Mutating a nanobody at its interface with ApaG

A surface that mixes oily and charged side chains asks a binder to cover the former while finding partners for the latter. This site on ApaG, annotated as a Co2+/Mg2+ efflux protein of Candidatus Trichorickettsia mobilis, posed that problem across several beta strands, nearby loops and a short helix. All structures here were predicted, and every effect came from comparing those models rather than from measurement.

Target sequence: MGISANQKQWIFIESTEDVRVSVQPEFYAEGSKIEQNSFVWLYSIRIENLSEIPIQVVGRHWQIFDANGKMEEVKGAGVVGQQPIIKPREVFEYTSQVRLFSSSGLMLGRYFAVNLATEQEFVINVPAFSLDINNDVRKIN

Starting nanobody: QVQLVESGGGLVQAEGSLRLSCLVSGDTDFDYLLGWYRQAPGKQREFVARIVGSSRIKYADSVRGRFTISKDNSKKTLYLQMGSLQPEDTAVYYCRLFSADDYWGQGTQVTVSS

Co-folded model of the target and the binder:
């Protein structure tokens, strides 16, 4: 093991039609205000095109659940202000964040994409991923 | 309810410098993941820089060494200090609060003349 191994370890992984989505959530304590029930996570996403055909990500859909049963829904065009074209064997990565008013939660998601060879639309599933804090600050639901 | 307002853009000669500001207001805690993107004519919006807290910084390769991102929590303001500017840096620059939803400012134009 090298002393500078800073690469992300992708915890949540799911593939749809030769597209692999990997997610690494991280509790962000500095941006959280636990006394005010404000809990923030960063999440890094990697979208890898394992096929031989270019694809374009044109939309996203998130469902975000907290420990209190509240659900928020997000739908939007593209990702991070783009509709990236991901060529065969290429990767698109980004990092974003989410805030909950509970110490745990769950995110579900999917991307809407176009197969650029056939112009057919298809859905890319995002693995459901949990939002949890470390063992120093943990709430049992 | 969150508002992001960029300022500080303008016309500058190549090799010049410019400092952009983004005021974050509204009902939010400010110590979030914030960043800058830019969009040149005919291109998609591209990542420039982001910062988490005061020190976890990432730059796009094209600006590393020339641009510096920072923020002032007391003023709720994100900054981008741009140096050694080139005509290829000409774009509308956008402030972003990273979230599952899209939170963007209206943008500020930077034009670098040769």
């Amino acid at each position: 093991m090298g002393i500078s191994a800073n690469q992300k370890q992708w915890i949540f992984i799911e593939s749809t039609e030769d597209v692999r989505v990997s997610v690494q959530p991280e509790f962000y304590a500095e941006g959280s205000k636990i006394e005010q029930n404000s809990f923030v996570w960063l999440y890094s996403i990697r979208i890898e095109n394992l096929s031989e055909i270019p694809i374009q990500v044109v939309g996203r859909h998130w469902q975000i659940f907290d420990a209190n049963g509240k659900m928020e829904e997000v739908k939007g065009a593209g990702v991070v202000g783009q509709q990236p074209i991901i060529k065969p064997r290429e990767v698109f990565e980004y990092t974003s964040q989410v805030r909950l008013f509970s110490s745990s939660g769950l995110m579900l998601g999917r991307y809407f994409a176009v197969n650029l060879a056939t112009e057919q639309e298809f859905v890319i599933n995002v693995p459901a991923f949990s939002l949890d804090i470390n063992n120093d600050v943990r709430k049992i639901n | 309810q969150v508002q992001l307002v960029e300022s500080g853009g303008g016309l500058v000669q190549a090799e010049g410098s410019l400092r952009l500001s983004c005021l974050v207001s509204g009902d939010t805690d400010f110590d979030y993941l914030l960043g800058w993107y830019r969009q040149a004519p005919g291109k998609q919006r591209e990542f420039v820089a982001r910062i988490v807290g005061s020190s976890r910084i990432k730059y796009a390769d094209s600006v590393r060494g020339r641009f510096t991102i920072s923020k002032d929590n007391s003023k709720k303001t994100l900054y981008l200090q741009m140096g050694s500017l080139q005509p290829e840096d000409t774009a509308v620059y956008y402030c972003r609060l990273f979230s599952a939803d899209d939170y963007w400012g209206q943008g500020t134009q930077v034009t670098v003349s040769s």

Residues are numbered sequentially along each chain, not by an antibody scheme. Initially, the nanobody's CDR1 and CDR3 loops met the target's strand from Thr95 to Arg99, CDR3 also reached the target's Arg60 and Trp62, and CDR2 lay by its Glu26 and Tyr28. The framework rested on the target's Val80 loop. Each variant was made from the best design so far and compared with it.

The first variant was G53R/R56T/S99N. In CDR2, Gly53 had made a backbone hydrogen bond to the target's Tyr28 and Arg56 a salt bridge to its Glu26, while the backbone of CDR3's Ser99 bonded to its Ser96. Carrying these mutations, the binder was predicted to bind far worse. No reliable pose emerged. Losing the salt bridge or crowding the glycine's position could have been responsible, but the effects could not be separated.

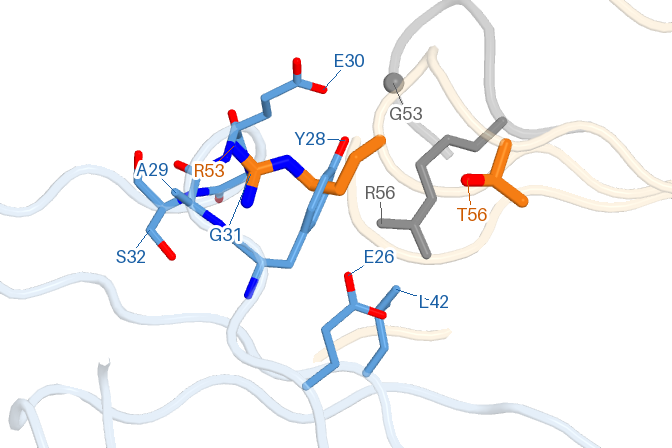
G53R and R56T overlaid on the earlier pose near the target's Glu26 and Tyr28, with old side chains gray, new ones orange and target residues blue. Dashes in these pictures mark polar contacts in a single prediction; the text goes by what most predictions agree on, which may be fewer bonds.

F98L changed a CDR3 residue whose backbone hydrogen-bonded to the target's Gln97. This mutation was expected to lower affinity sharply, and the complex could not be modelled with confidence. Leucine has the same backbone groups, so the aromatic ring may have been holding the loop in shape.

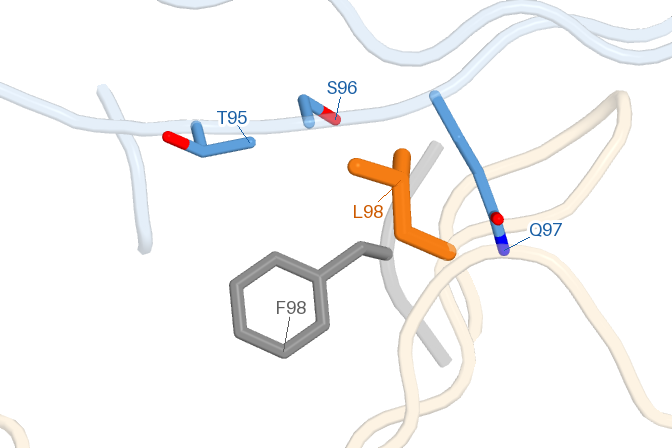
F98L overlaid on the earlier pose beside the target's Thr95, Ser96 and Gln97.

D31E lengthened a CDR1 side chain that only grazed the target's Tyr28, Glu30 and Gly31. For this binder, it greatly hindered predicted binding and left the pose uncertain. Such light contacts did not explain so large an effect.

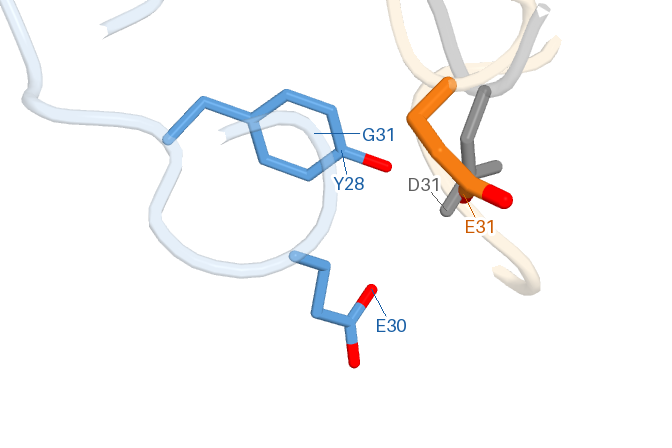
D31E overlaid on the earlier pose near the target's Tyr28, Glu30 and Gly31.

R56H/A100V replaced the arginine paired with the target's Glu26 and a CDR3 alanine that touched its Trp62 and made backbone hydrogen bonds to its Arg60 and Gln97. With both mutations, the binder was predicted to bind much worse, without a dependable pose. Histidine, shorter and mostly uncharged, would be a poor partner for glutamate, though the branched valine might also have interfered.

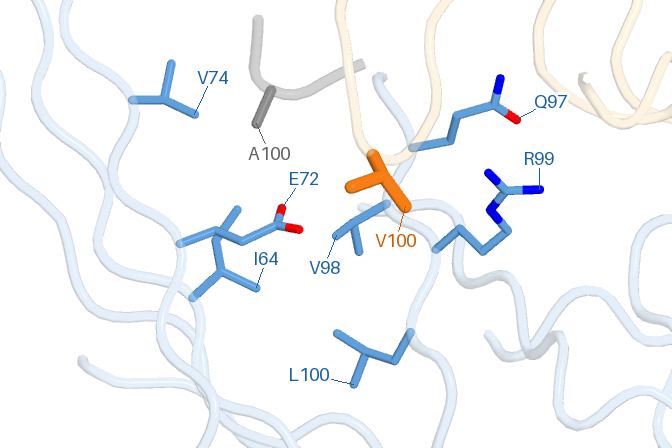
A100V overlaid on the earlier pose among the target's Ile64, Val74, Gln97 and Val98.

V52A/D101E altered CDR2's Val52, which lay against the target's Tyr28, and CDR3's Asp101, which lay against its Val74. The pair was expected to raise affinity, and this became the best design so far. Both contacts survived, although Glu101 approached the like charge of the target's Glu72. The binder's Arg50 and Phe98 took over from Leu33 in touching the target's Thr95. The smaller alanine may have let the binder settle differently, but neither mutation was tested alone.

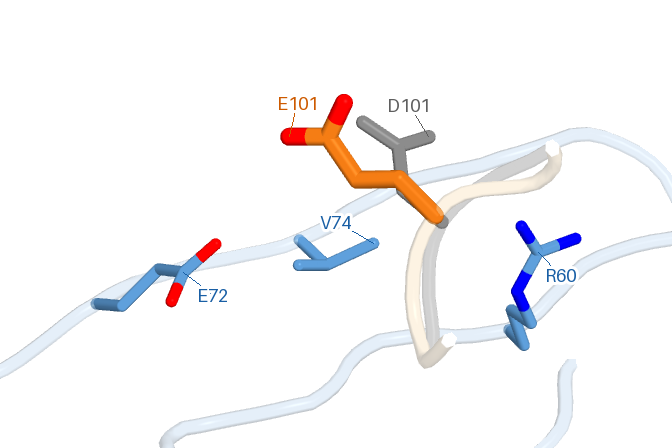
D101E beside the target's Arg60, Glu72 and Val74.

D29F removed a CDR1 aspartate that, in this design, packed against the target's Lys33 and formed a salt bridge with it. The mutation was roughly neutral for predicted binding and was not kept. Phe29 found no lasting partner, and the binder's Arg50 left the target's Thr95. The salt bridge had apparently been worth little, as is common for ion pairs exposed to water.

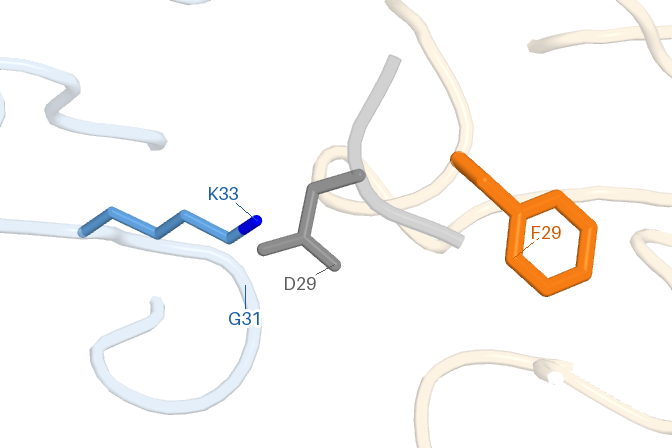
D29F near the target's Gly31 and Lys33.

A100P replaced the CDR3 alanine, which now touched the target's Val74 and kept its backbone bond to the target's Arg60. Carrying A100P, the binder was predicted to bind better, and the mutation was carried forward. Pro100 retained the bond and packed against the target's Ile64 and Val98, while the binder's Glu101 no longer sat close to the target's Glu72. The compact ring probably fitted this hydrophobic patch while stiffening the loop.

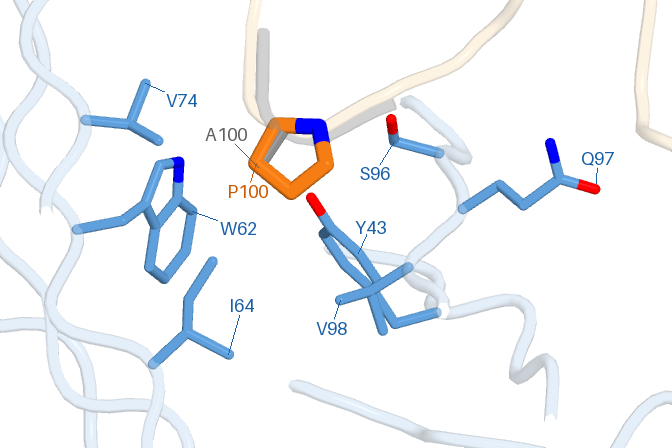
A100P among the target's Trp62, Ile64, Val74 and Val98.

A52I enlarged the CDR2 residue resting on the target's Tyr28. It was expected to reduce affinity steeply, and no trustworthy pose was found. Since alanine and valine had both been accommodated, isoleucine probably exceeded the available room.

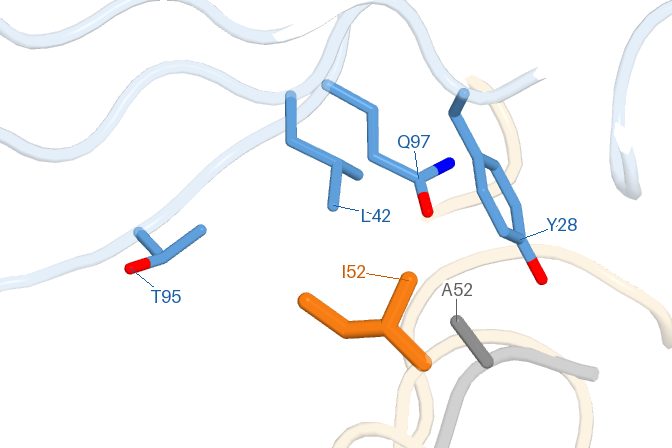
A52I near the target's Tyr28, Leu42, Thr95 and Gln97.

P100Y put an aromatic residue where proline had met the target's Arg60, Ile64 and Val98. For this binder, it hindered predicted binding. Tyr100 kept those contacts, added the target's Trp62 and Val74, and hydrogen-bonded to its Glu72, but the binder's Glu101 again came near that acid. The repulsion, or the loss of proline's rigidity, may have outweighed the broader contact.

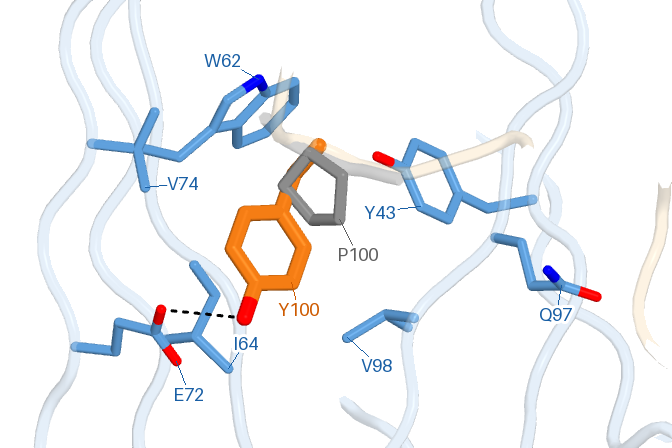
P100Y among the target's Trp62, Ile64, Glu72, Val74 and Val98.

D29F/F30D/Y32L reworked CDR1. Asp29 had touched the target's Lys33, Phe30 had no regular partner, and Tyr32 had packed on the target's Val40, Gln97 and Arg99, hydrogen-bonding to the arginine. With these mutations the binder was predicted to bind better, making this the best design so far. Phe29 made no consistent contact, Asp30 brushed Lys33, and Leu32 kept Val40 and Gln97. The binder's Asp31 now packed against the target's Glu30. Because D29F alone had been neutral, the gain probably involved one or both of the other mutations, perhaps through a better-seated loop.

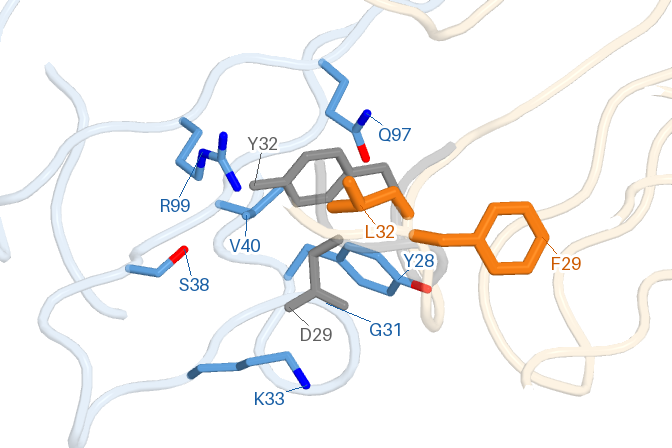
Y32L and D29F near the target's Lys33, Val40, Gln97 and Arg99.

D31S/P100I changed both CDR1 and CDR3. Asp31 had made a backbone bond to the target's Tyr28 and lain against its like-charged Glu30, while Pro100 had met its Arg60, Trp62, Ile64 and Val98. The pair was expected to lower affinity greatly. Ser31 touched only the target's Gly31, and the binder's Leu32 lost the target's Gln97. Ile100 exchanged Trp62 for the target's Tyr43 and Val74 and added a backbone bond to Gln97. A loosened CDR1, the loss of proline, or both may have cost more than was gained.

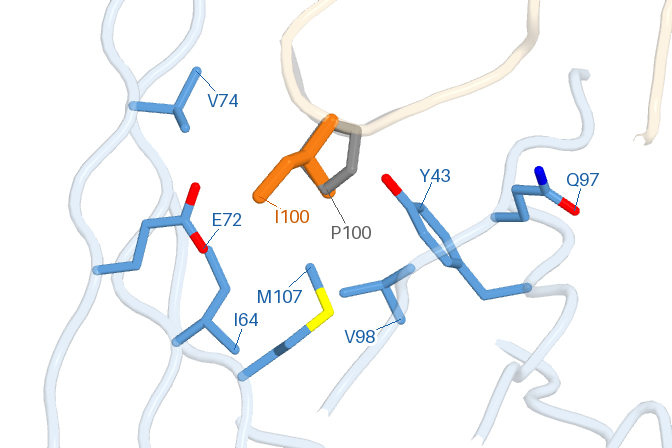
P100I among the target's Tyr43, Ile64, Val74, Gln97 and Val98.

D30L/L33P/D102G replaced Asp30, which skimmed the target's Lys33; Leu33, which packed on its Leu42, Ser96 and Gln97 and made a backbone bond to Gln97; and Asp102, the salt-bridge partner of its Arg60. Together they severely hindered predicted binding, leaving no credible pose. Proline cannot donate a backbone hydrogen bond and glycine cannot form a salt bridge, so either could have contributed.

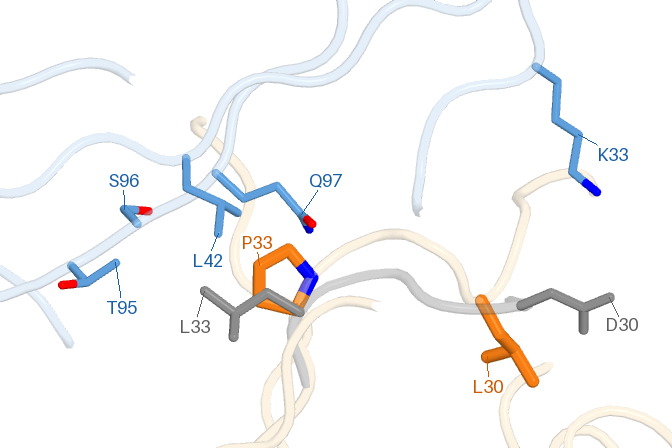
L33P and D30L overlaid on the earlier pose near the target's Lys33, Leu42 and Gln97.

D31Y/L33Y/L97P changed Asp31, beside the target's Tyr28 and Glu30; Leu33, against its Leu42, Ser96 and Gln97; and CDR3's Leu97, in faint contact with Gln97. Carrying these, the binder was predicted to bind far worse and could not be placed reliably. The tyrosines may have crowded CDR1, or proline may have distorted the base of CDR3.

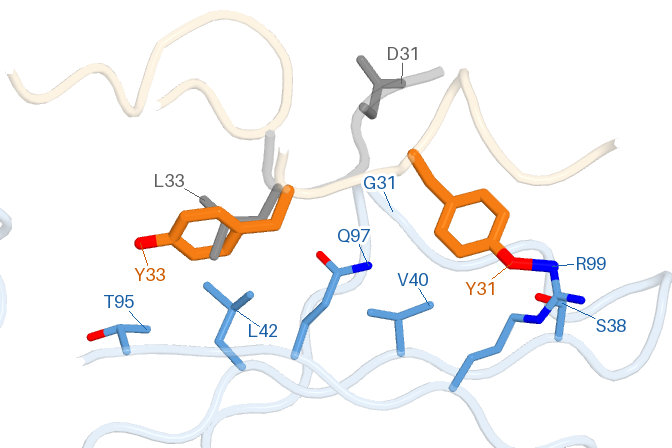
L33Y and D31Y near the target's Gly31, Val40, Leu42 and Gln97.

S99Q lengthened the CDR3 residue whose backbone bonded to the target's Ser96. It was expected to lower affinity. Gln99 lost that bond and only brushed the target's Ser96 and Gln97. The binder's Pro100 gained the target's Val74, but Ser54 lost a backbone bond to the target's Glu30 and Trp104 left its Val80. The longer side chain seemed to have nudged the whole binder.

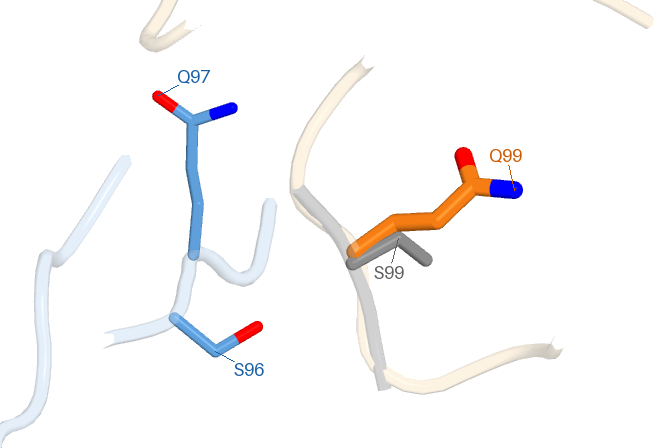
S99Q beside the target's Ser96 and Gln97.

F98L/E101M replaced Phe98, which packed on the target's Ser96 and bonded to its Gln97, and Glu101, which touched its Val74. For this binder, the pair strongly hindered predicted binding and gave no convincing pose. F98L alone had done the same earlier, so it probably sufficed, and methionine's effect remained unknown.

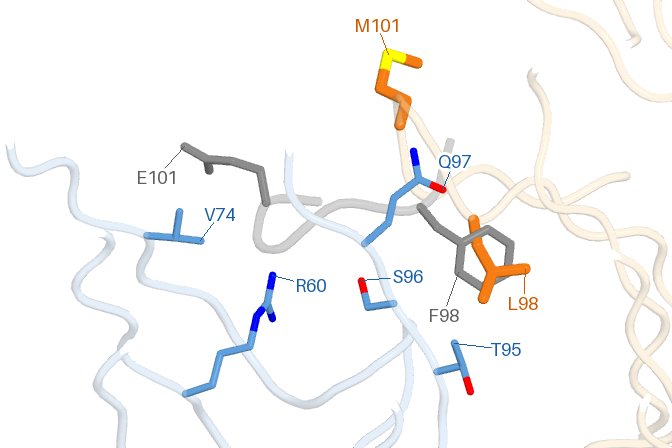
F98L and E101M near the target's Arg60, Val74, Ser96 and Gln97.

The best design overall carried D29F/F30D/Y32L/V52A/A100P/D101E. It was predicted to bind far better than the starting nanobody, with a confidently modelled interface.

Final nanobody: QVQLVESGGGLVQAEGSLRLSCLVSGDTFDDLLLGWYRQAPGKQREFVARIAGSSRIKYADSVRGRFTISKDNSKKTLYLQMGSLQPEDTAVYYCRLFSPEDYWGQGTQVTVSS

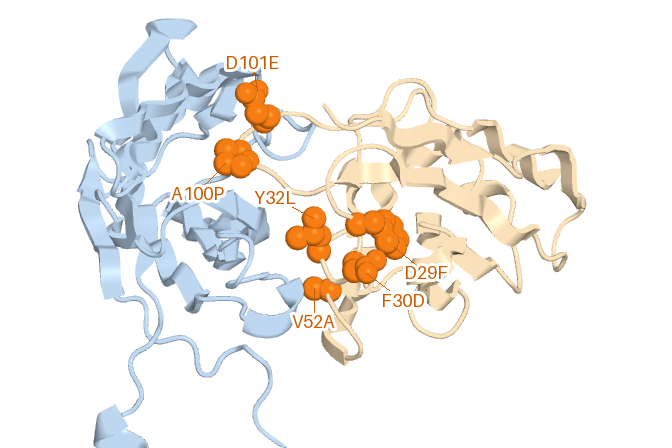
The final complex, with the target pale blue, the binder pale orange and side chains that differ from the start as orange spheres.

The predictions favored a binder whose backbone at Leu33, Phe98 and Ser99 hydrogen-bonded to the target's Ser96 and Gln97, with an aromatic ring at 98 and a small side chain at 99. They favored proline at binder position 100 against the target's Trp62, Ile64 and Val98, a small residue at 52 against its Tyr28, and aspartate at 31. The best design also had Leu32 on the target's Val40, and kept Tyr37 and Trp104 on its Val80, though these framework residues were never varied.

The binder's Arg56 and Asp102 paired with the target's Glu26 and Arg60 and appeared worth keeping, although they were only changed alongside other residues. The salt bridge to the target's Lys33 was dispensable. The models argued against leucine at binder position 98, longer side chains at 31, 52 and 99, and exchanging Pro100 for something bulkier, even when it touched more of the target.